Student: The target is an antibiotic biosynthesis monooxygenase from a Steroidobacteraceae bacterium: MYRIVWEYDVRPEQITQFEQVYSSEGLWAQFFRNSADYIGTELFRATGETRRYITLDRWRSRAAYEAFRKTFAADYAHLDEWCERLVEHERTLGVTDDGKD

The starting binder is a nanobody: QVQLQESGGGLVQAGGSLRLSCAASGNTSSLSGMGWYRQAPGKEREFVAGILLGGPNYADSVKGRFTISRDNAKNTVYLQMNSLKPEDTAVYYCAALVENGARFYWGQGTQVTVSS

Computed backbone of the complex, before any changes:
Amino acid sequence: MYRIVWEYDVRPEQITQFEQVYSSEGLWAQFFRNSADYIGTELFRATGETRRYITLDRWRSRAAYEAFRKTFAADYAHLDEWCERLVEHERTLGVTDDGKD
Amino acid sequence: QVQLQESGGGLVQAGGSLRLSCAASGNTSSLSGMGWYRQAPGKEREFVAGILLGGPNYADSVKGRFTISRDNAKNTVYLQMNSLKPEDTAVYYCAALVENGARFYWGQGTQVTVSS
Repeated sequence: MYRIVWEYDVRPEQITQFEQVYSSEGLWAQFFRNSADYIGTELFRATGETRRYITLDRWRSRAAYEAFRKTFAADYAHLDEWCERLVEHERTLGVTDDGKD
Repeated sequence: QVQLQESGGGLVQAGGSLRLSCAASGNTSSLSGMGWYRQAPGKEREFVAGILLGGPNYADSVKGRFTISRDNAKNTVYLQMNSLKPEDTAVYYCAALVENGARFYWGQGTQVTVSS
């Protein structure tokens, strides 16, 4: 299983929209479901924080994720462009790969 | 699925204005966003402006000059383009984002030509 962890500092006026778009049933999750090897996304709000969020994305393998990024590169970039105004900062915290699944 | 029809392109002098319209038809109940991209000859298609759920987004190159708006009752998006420059010359494509599957649909494009 391949896991990707993202961190976001969300613009205060965009928190409701951010939660809709980045939730387990939001636009990113729906986009990733175009791959049968996408498992799911979890959205977490940092304890004691009002604008700091973390997502955990799960894929069956690194190869599956990289194949998705290649196949859907244009649509991925388009969705990014529409979403970049929701956040002040985003970064990958890291990835984990247990080589299974 | 969704069909997109652009209008309002044409020839204009630098400093002028144009208003583009894009009407969506078909299965529009699942639209989560509408926007505009453009493609100049020999260049890649680039983002201009979009409305997603809670509001508009603009490329840095058009901020302050272009305004996007949406009439939900008509499923129509507008791009008001002011202070046009020759660099704005391109084919402008309407884009729609369908909620289910987060898929993008594209119009046929409308030519905007800005002469000096």

Tutor: Every structure here is predicted, and every verdict on binding is computed from those structures, not measured.

Student: Numbering each chain sequentially, could the nanobody mutation Gly33Glu weaken the interaction with the target?

Tutor: Yes, it likely weakens it greatly. Gly33, in CDR1, only grazes the target's Trp82. Glutamate presses against both Trp82 and Leu27 of the target, while the binder's Tyr37 loses its original hydrogen bonds to target His78, Glu81 and Trp82, finding the His78 backbone instead. A charged side chain probably fits badly in this tight, hydrophobic spot.

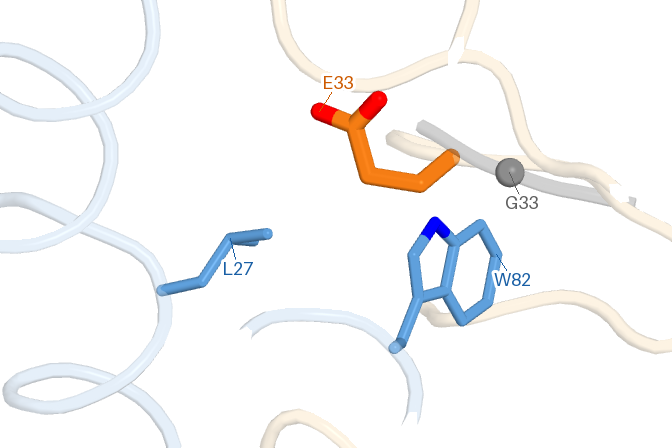
Gly33Glu is shown with the old residue in gray, the new one in orange, and target Leu27 and Trp82 in blue. Throughout, dashed lines are the polar contacts of just the one model drawn; some don't hold up in repeat predictions, and the text doesn't count them.

Student: Can you tell me whether binding gets worse or better with Leu53His?

Tutor: Worse, most likely. This CDR2 leucine rests against the target's Gln17, whereas histidine lies against its Gln20 and Val21. The binder's Tyr37 also loses hydrogen bonds to target His78 and Glu81, so the more polar ring may shift how the nanobody sits.

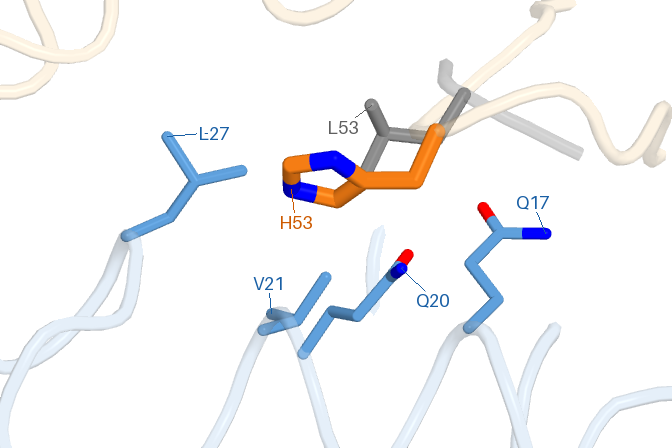
Leu53His is shown with target Gln17, Gln20, Val21 and Leu27.

Student: Would Gly101Leu be a step backward for this binder?

Tutor: Yes, predicted binding worsens sharply. The backbone of Gly101, in CDR3, hydrogen-bonds to the target's Asn34. With leucine, the nanobody cannot be placed reliably on the target, so there are no new contacts to compare. The loop may depend on glycine's small size or backbone freedom.

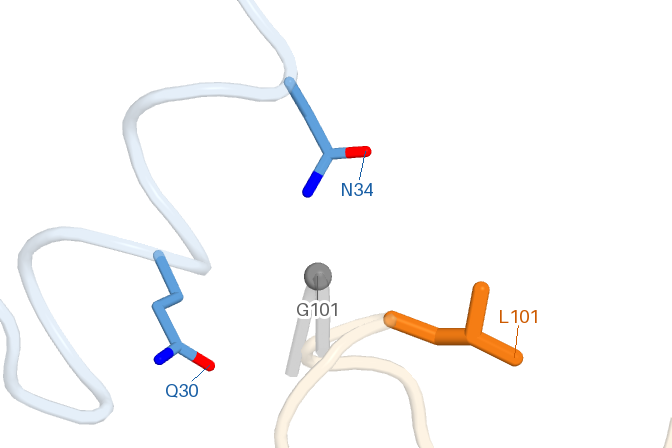
Gly101Leu is shown with target Gln30 and Asn34.

Student: Could Gly54Ile weaken the interaction?

Tutor: Yes, it likely does. Gly54 in CDR2 has no consistent contact with the target. Isoleucine reaches target Thr16 and Gln17, and its backbone bonds to Gln17. However, the binder's Asn57 loses its hydrogen bond to the backbone of target Glu81, and its Tyr37 switches to the backbone of target His78. A branched hydrophobic group beside polar residues may disturb more than it adds.

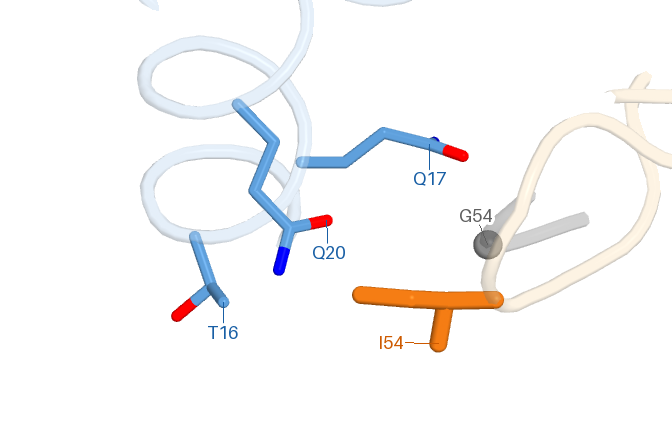
Gly54Ile is shown with target Thr16, Gln17 and Gln20.

Student: Does binding get worse or better with Tyr58Asn?

Tutor: Better, most likely, and this design replaces the starting nanobody as the parent. Neither residue at this CDR2 position makes lasting contact with the target. The neighboring Asn57 even loses its bond to the backbone of target Glu81 and its packing against target Arg85, so the contacts do not explain the gain.

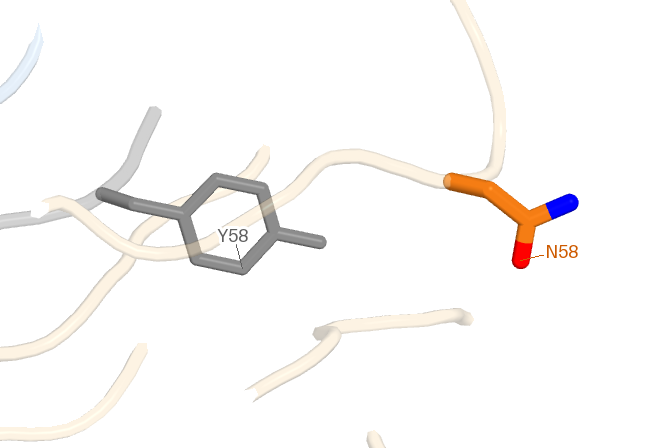
Tyr58Asn is shown with the old binder laid onto the new pose and no target residue near enough to draw.

Student: Would Ser32Thr be a step backward from that parent?

Tutor: No, it is a predicted step forward, and the parent now carries it along with Tyr58Asn. Ser32 in CDR1 sits against the target's Leu27, which threonine only brushes, so added contact is not the explanation. Threonine keeps the hydroxyl and adds a methyl branch that might steady the loop.

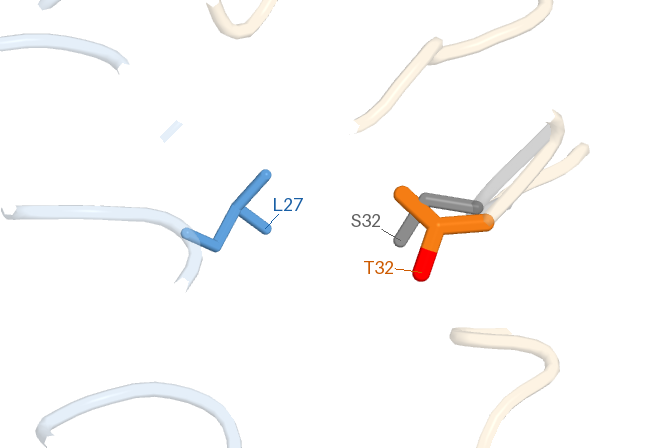
Ser32Thr is shown with target Leu27.

Student: Could Gly33Tyr weaken the hold on the target?

Tutor: Yes, it likely weakens it severely. Glycine lies just within reach of the target's Trp82, and the tyrosine design yields no trustworthy bound arrangement. Together with the glutamate result, this suggests a shortage of room, since an uncharged ring also does badly.

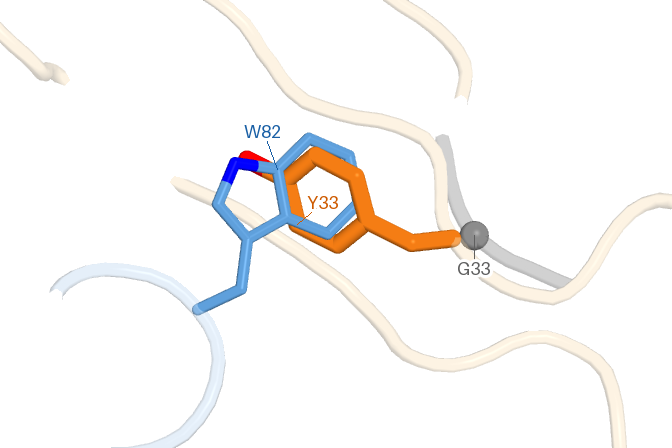
Gly33Tyr is shown laid onto the parent's pose, with target Trp82.

Student: Is binding worse or better with Glu99Tyr?

Tutor: Better, most likely, so this mutation joins the parent. Glu99 in CDR3 leans on the target's Leu27. Tyrosine instead lies against target Glu25 and Gln30, hydrogen-bonding to Gln30 and to the Glu25 backbone. The binder's Thr32 also settles against target Leu27, though its Phe104 loses contact with target Asp75. A ring with a hydroxyl seems to suit this polar patch, and removing a negative charge near Glu25 may help too.

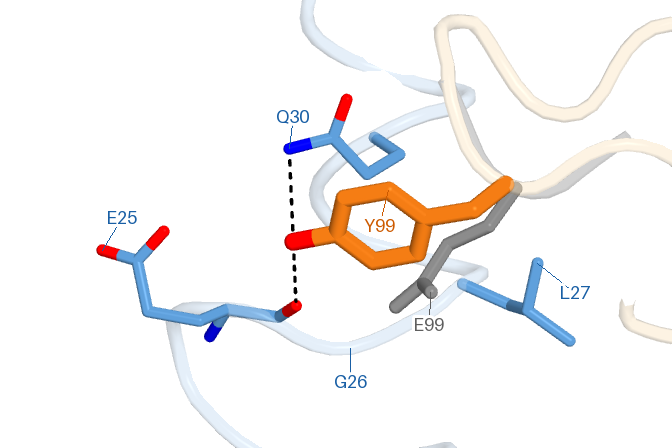
Glu99Tyr is shown with target Glu25, Gly26, Leu27 and Gln30.

Student: Would Ala102Leu set the binder back?

Tutor: Yes, modelled binding becomes much worse. Ala102 in CDR3 touches the target's Phe31, and leucine keeps that contact while reaching target Leu79. Other contacts rearrange, with the binder's Leu97 leaving target Leu27 and its Tyr99 no longer packing against target Glu25. Leucine matches the hydrophobic surroundings but is probably too bulky for them.

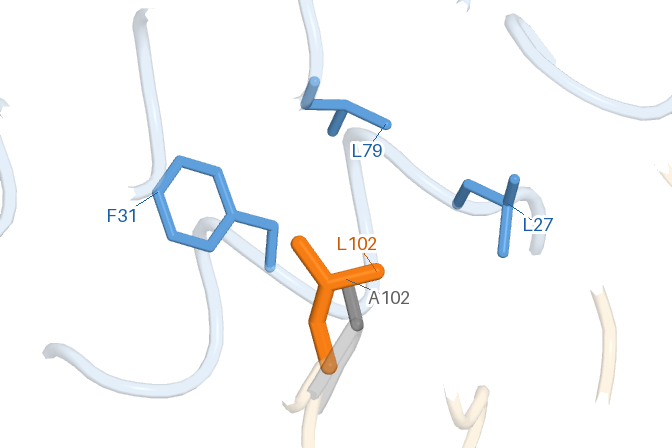
Ala102Leu is shown with target Leu27, Phe31 and Leu79.

Student: Could Gly50Thr weaken the interaction?

Tutor: Unlikely; it should stay similar, and the parent is unchanged. Gly50 in CDR2 skims target Trp82 and Arg85. Threonine packs against Trp82, and the binder's backbone at Leu52 and Gly55 gains hydrogen bonds to Arg85. In exchange, the binder's Tyr37 and Phe47 lose their packing against Trp82, and Tyr37 its bond to target His78. The gains and losses appear to cancel.

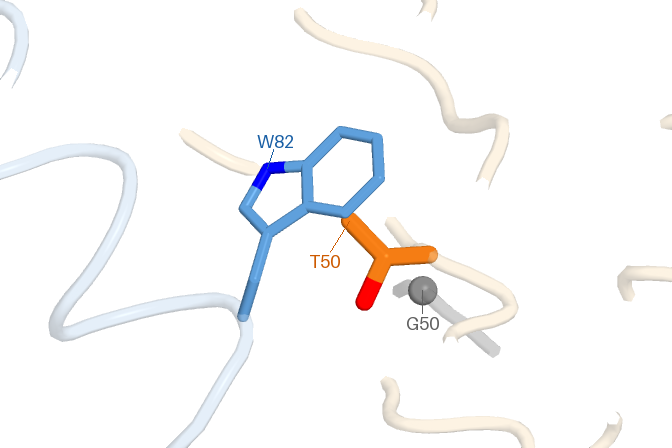
Gly50Thr is shown with target Trp82.

Student: Can you tell me whether Gly55Ala makes binding worse or better?

Tutor: Most likely neither, so it is not kept. This CDR2 glycine lightly touches target Gln17, and alanine makes only glancing contact with target Gln14, Gln17 and Leu86. Among the shifts elsewhere, the binder's Asn57 regains target Glu81 and Arg85, while its Leu52 loses a backbone bond to Gln17. There seems to be room for a methyl group but little benefit.

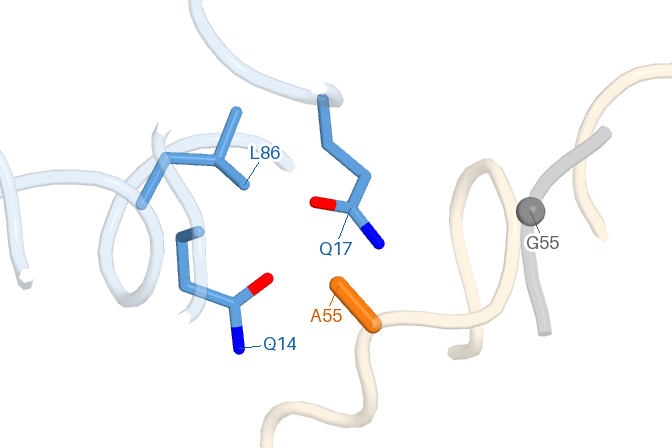
Gly55Ala is shown with target Gln14, Gln17 and Leu86, the old binder laid onto the new pose.

Student: Would Gly33Ser be a step backward?

Tutor: Yes, a large one in the prediction. Serine presses on the target's Trp82, which glycine hardly meets. Although CDR2 gains some contacts, the binder's Tyr37 loses its bond to target His78, and its Phe47 and Tyr99 lose packing against target Glu81 and Glu25, respectively. Small, charged and aromatic replacements all fare badly, suggesting that this space needs to stay free of a side chain.

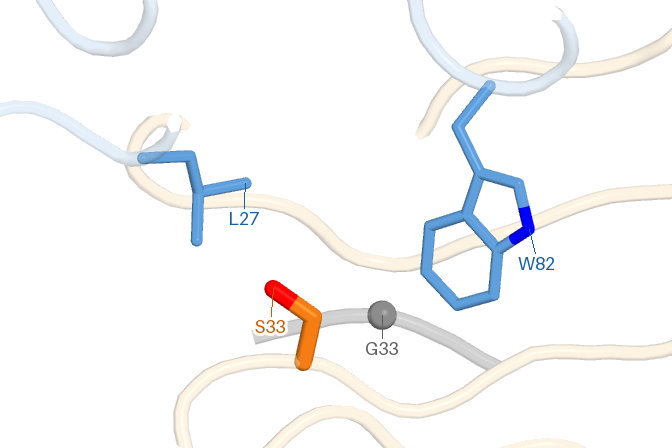
Gly33Ser is shown with target Leu27 and Trp82.

Student: Could Thr32Asn weaken the interaction?

Tutor: Yes, it likely weakens it a great deal. Both residues rest against the target's Leu27 from CDR1. The binder's Tyr99 loses packing against target Glu25, yet its Arg103 gains a salt bridge to target Asp75, so the contacts hardly explain so large a drop. Asparagine's polar amide may be a poorer neighbor for leucine than the more compact serine or threonine.

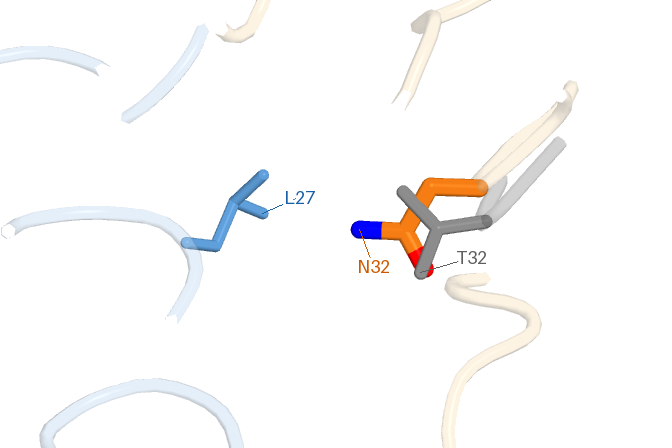
Thr32Asn is shown with target Leu27.

Student: Does binding get worse or better with Leu52Gly?

Tutor: Worse, most likely. Leu52 in CDR2 lies against target Gln17 and Trp82, and its backbone bonds to Gln17. Glycine keeps only the bond. The binder's Leu53 moves onto Trp82 and the loop gains backbone bonds, but its Phe47 comes off Trp82 and its Leu97 off target Leu27. The rearrangement apparently cannot replace the missing hydrophobic side chain.

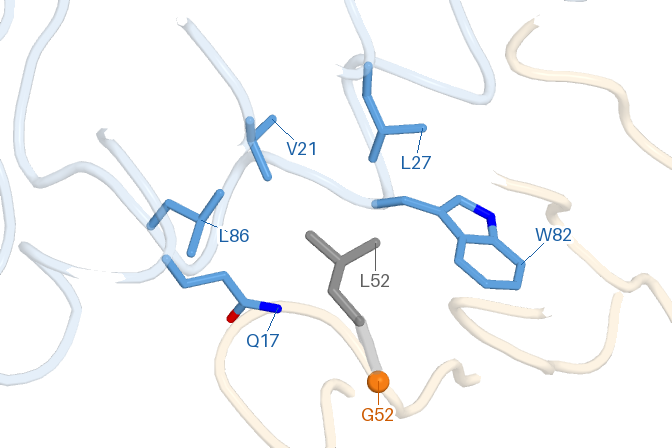
Leu52Gly is shown with target Gln17, Val21, Leu27, Trp82 and Leu86.

Student: Would Gly101Ala be a step backward?

Tutor: Yes, binding is expected to worsen greatly. Alanine preserves the backbone hydrogen bond from CDR3 to the target's Asn34, and the only contact lost is the packing of binder Tyr99 against target Glu25. That explains little. Since leucine also does badly here, the loop may need a bend or a close approach that only glycine allows.

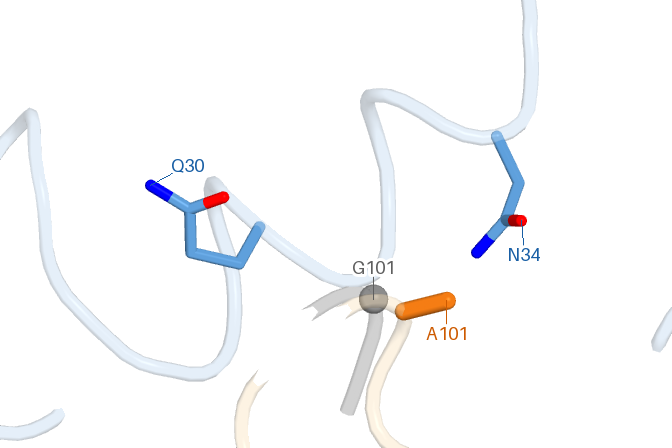
Gly101Ala is shown with target Gln30 and Asn34.

Student: Could the binder mutation Met34Arg weaken the interaction?

Tutor: Yes, it likely weakens it. Methionine and arginine at this CDR1 position both have marginal contact with the target's Trp82, so the interface offers no clear reason. This side chain usually points into a nanobody's core, where a charge could unsettle the support for the loops.

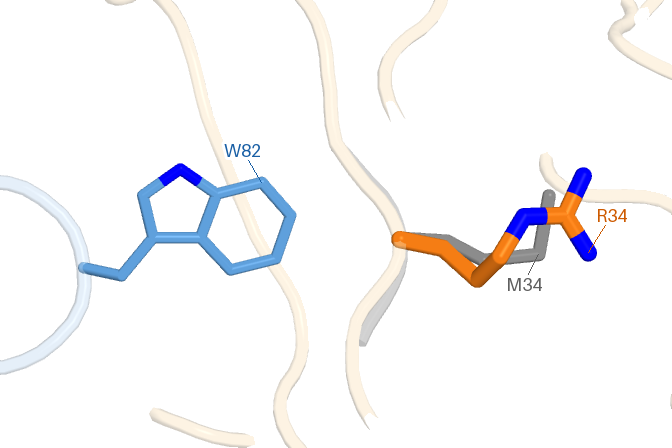
Met34Arg is shown with target Trp82.

Student: Is binding worse or better with Gly54Asn?

Tutor: Most likely neither, and the parent keeps glycine. Gly54 brushes target Gln20, and asparagine brushes both Gln17 and Gln20, with no other contacts changing. This polar edge seems to accept an amide more readily than isoleucine, although that mutation belongs to an earlier parent.

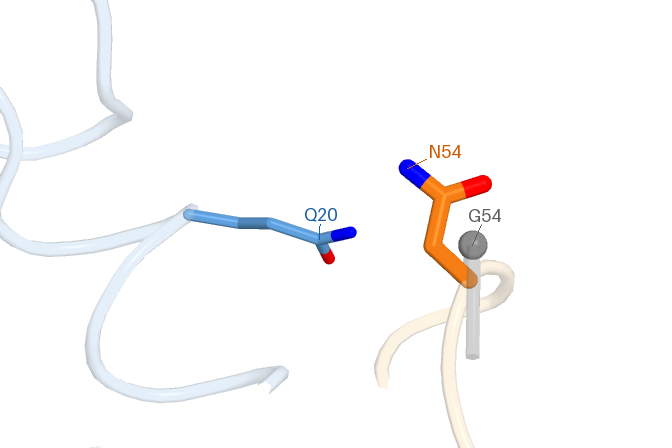
Gly54Asn is shown with target Gln20.

Student: Would Phe104Tyr set the binder back?

Tutor: Yes, predicted binding falls steeply. Phe104 in CDR3 nestles against target His78, Leu79 and Trp82. Tyrosine keeps His78 and Trp82 but trades the packing against Leu79 for a hydrogen bond to its backbone. That bond probably does not repay the cost of fitting a hydroxyl into a snug, largely nonpolar site.

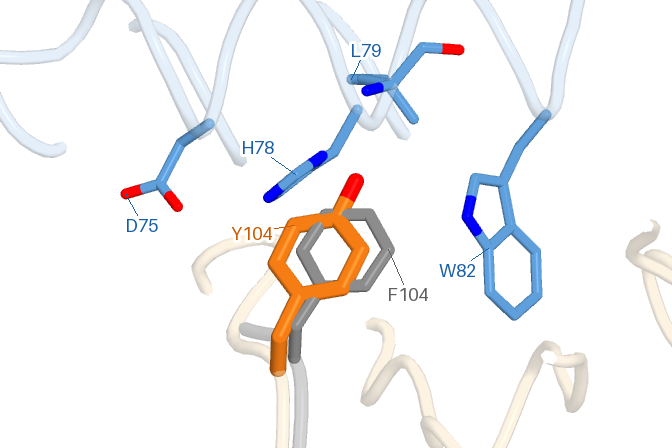
Phe104Tyr is shown with target Asp75, His78, Leu79 and Trp82.

Student: Could Phe104Leu weaken the interaction?

Tutor: Yes, it likely weakens it greatly. Leucine still meets target His78 and Trp82 but misses Leu79, and the binder's Leu97 loses contact with target Leu27. Being hydrophobic is apparently not enough, and the site seems to need phenylalanine's reach and flat ring.

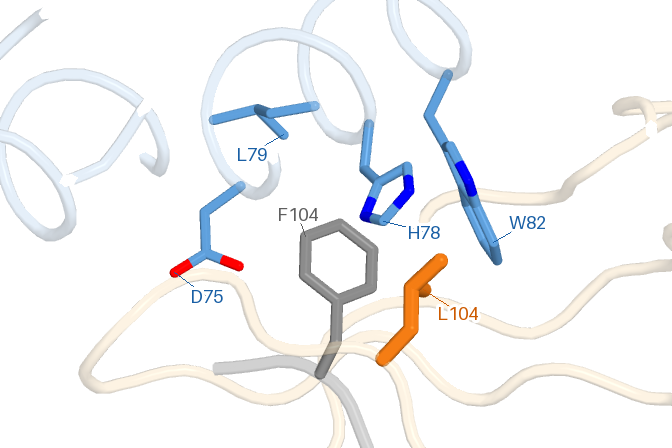
Phe104Leu is shown with target Asp75, His78, Leu79 and Trp82.

Student: Which design is best overall?

Tutor: The one combining Ser32Thr, Tyr58Asn and Glu99Tyr. It is predicted to bind far better than the starting nanobody, and its interface is modelled with confidence. Its sequence is: QVQLQESGGGLVQAGGSLRLSCAASGNTSSLTGMGWYRQAPGKEREFVAGILLGGPNNADSVKGRFTISRDNAKNTVYLQMNSLKPEDTAVYYCAALVYNGARFYWGQGTQVTVSS

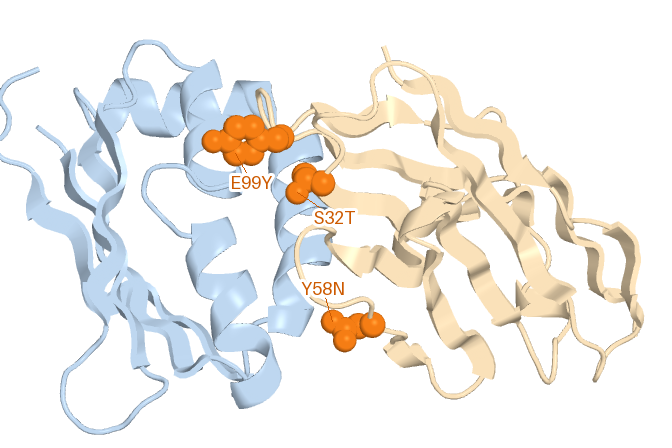
The whole final complex is shown with the target in pale blue, the binder in pale orange, and the side chains that differ from the start as orange spheres.

Student: What does this target want from a binder?

Tutor: The predictions favor aromatic and aliphatic side chains gathered around the target's Trp82, supplied by the binder's Tyr37, Phe47, Leu52, Leu97 and Phe104. Tyr37 also hydrogen-bonds to target His78, Glu81 and Trp82, while binder Trp106 rests against His78 and binder Asp60 forms a salt bridge with target Arg85. Among these binder residues, mutations directly support only leucine at 52 and phenylalanine at 104; the other roles are read from the model.

Around that center, the predictions favor a binder with tyrosine at 99 to reach target Glu25 and Gln30, threonine at 32 beside target Leu27, and a small alanine at 102 against target Phe31. They also prefer asparagine at 58, for reasons the contacts leave open, and they keep the binder's Leu53 and Met34.

They argue most strongly against replacing the binder's Gly33 or Gly101, putting leucine at 102 or asparagine at 32, and swapping Phe104 for tyrosine or leucine. Binder positions 50, 54 and 55 tolerate threonine, asparagine and alanine, respectively, without improving. On this target, an added contact often comes with no predicted gain when the surrounding fit changes to accommodate it.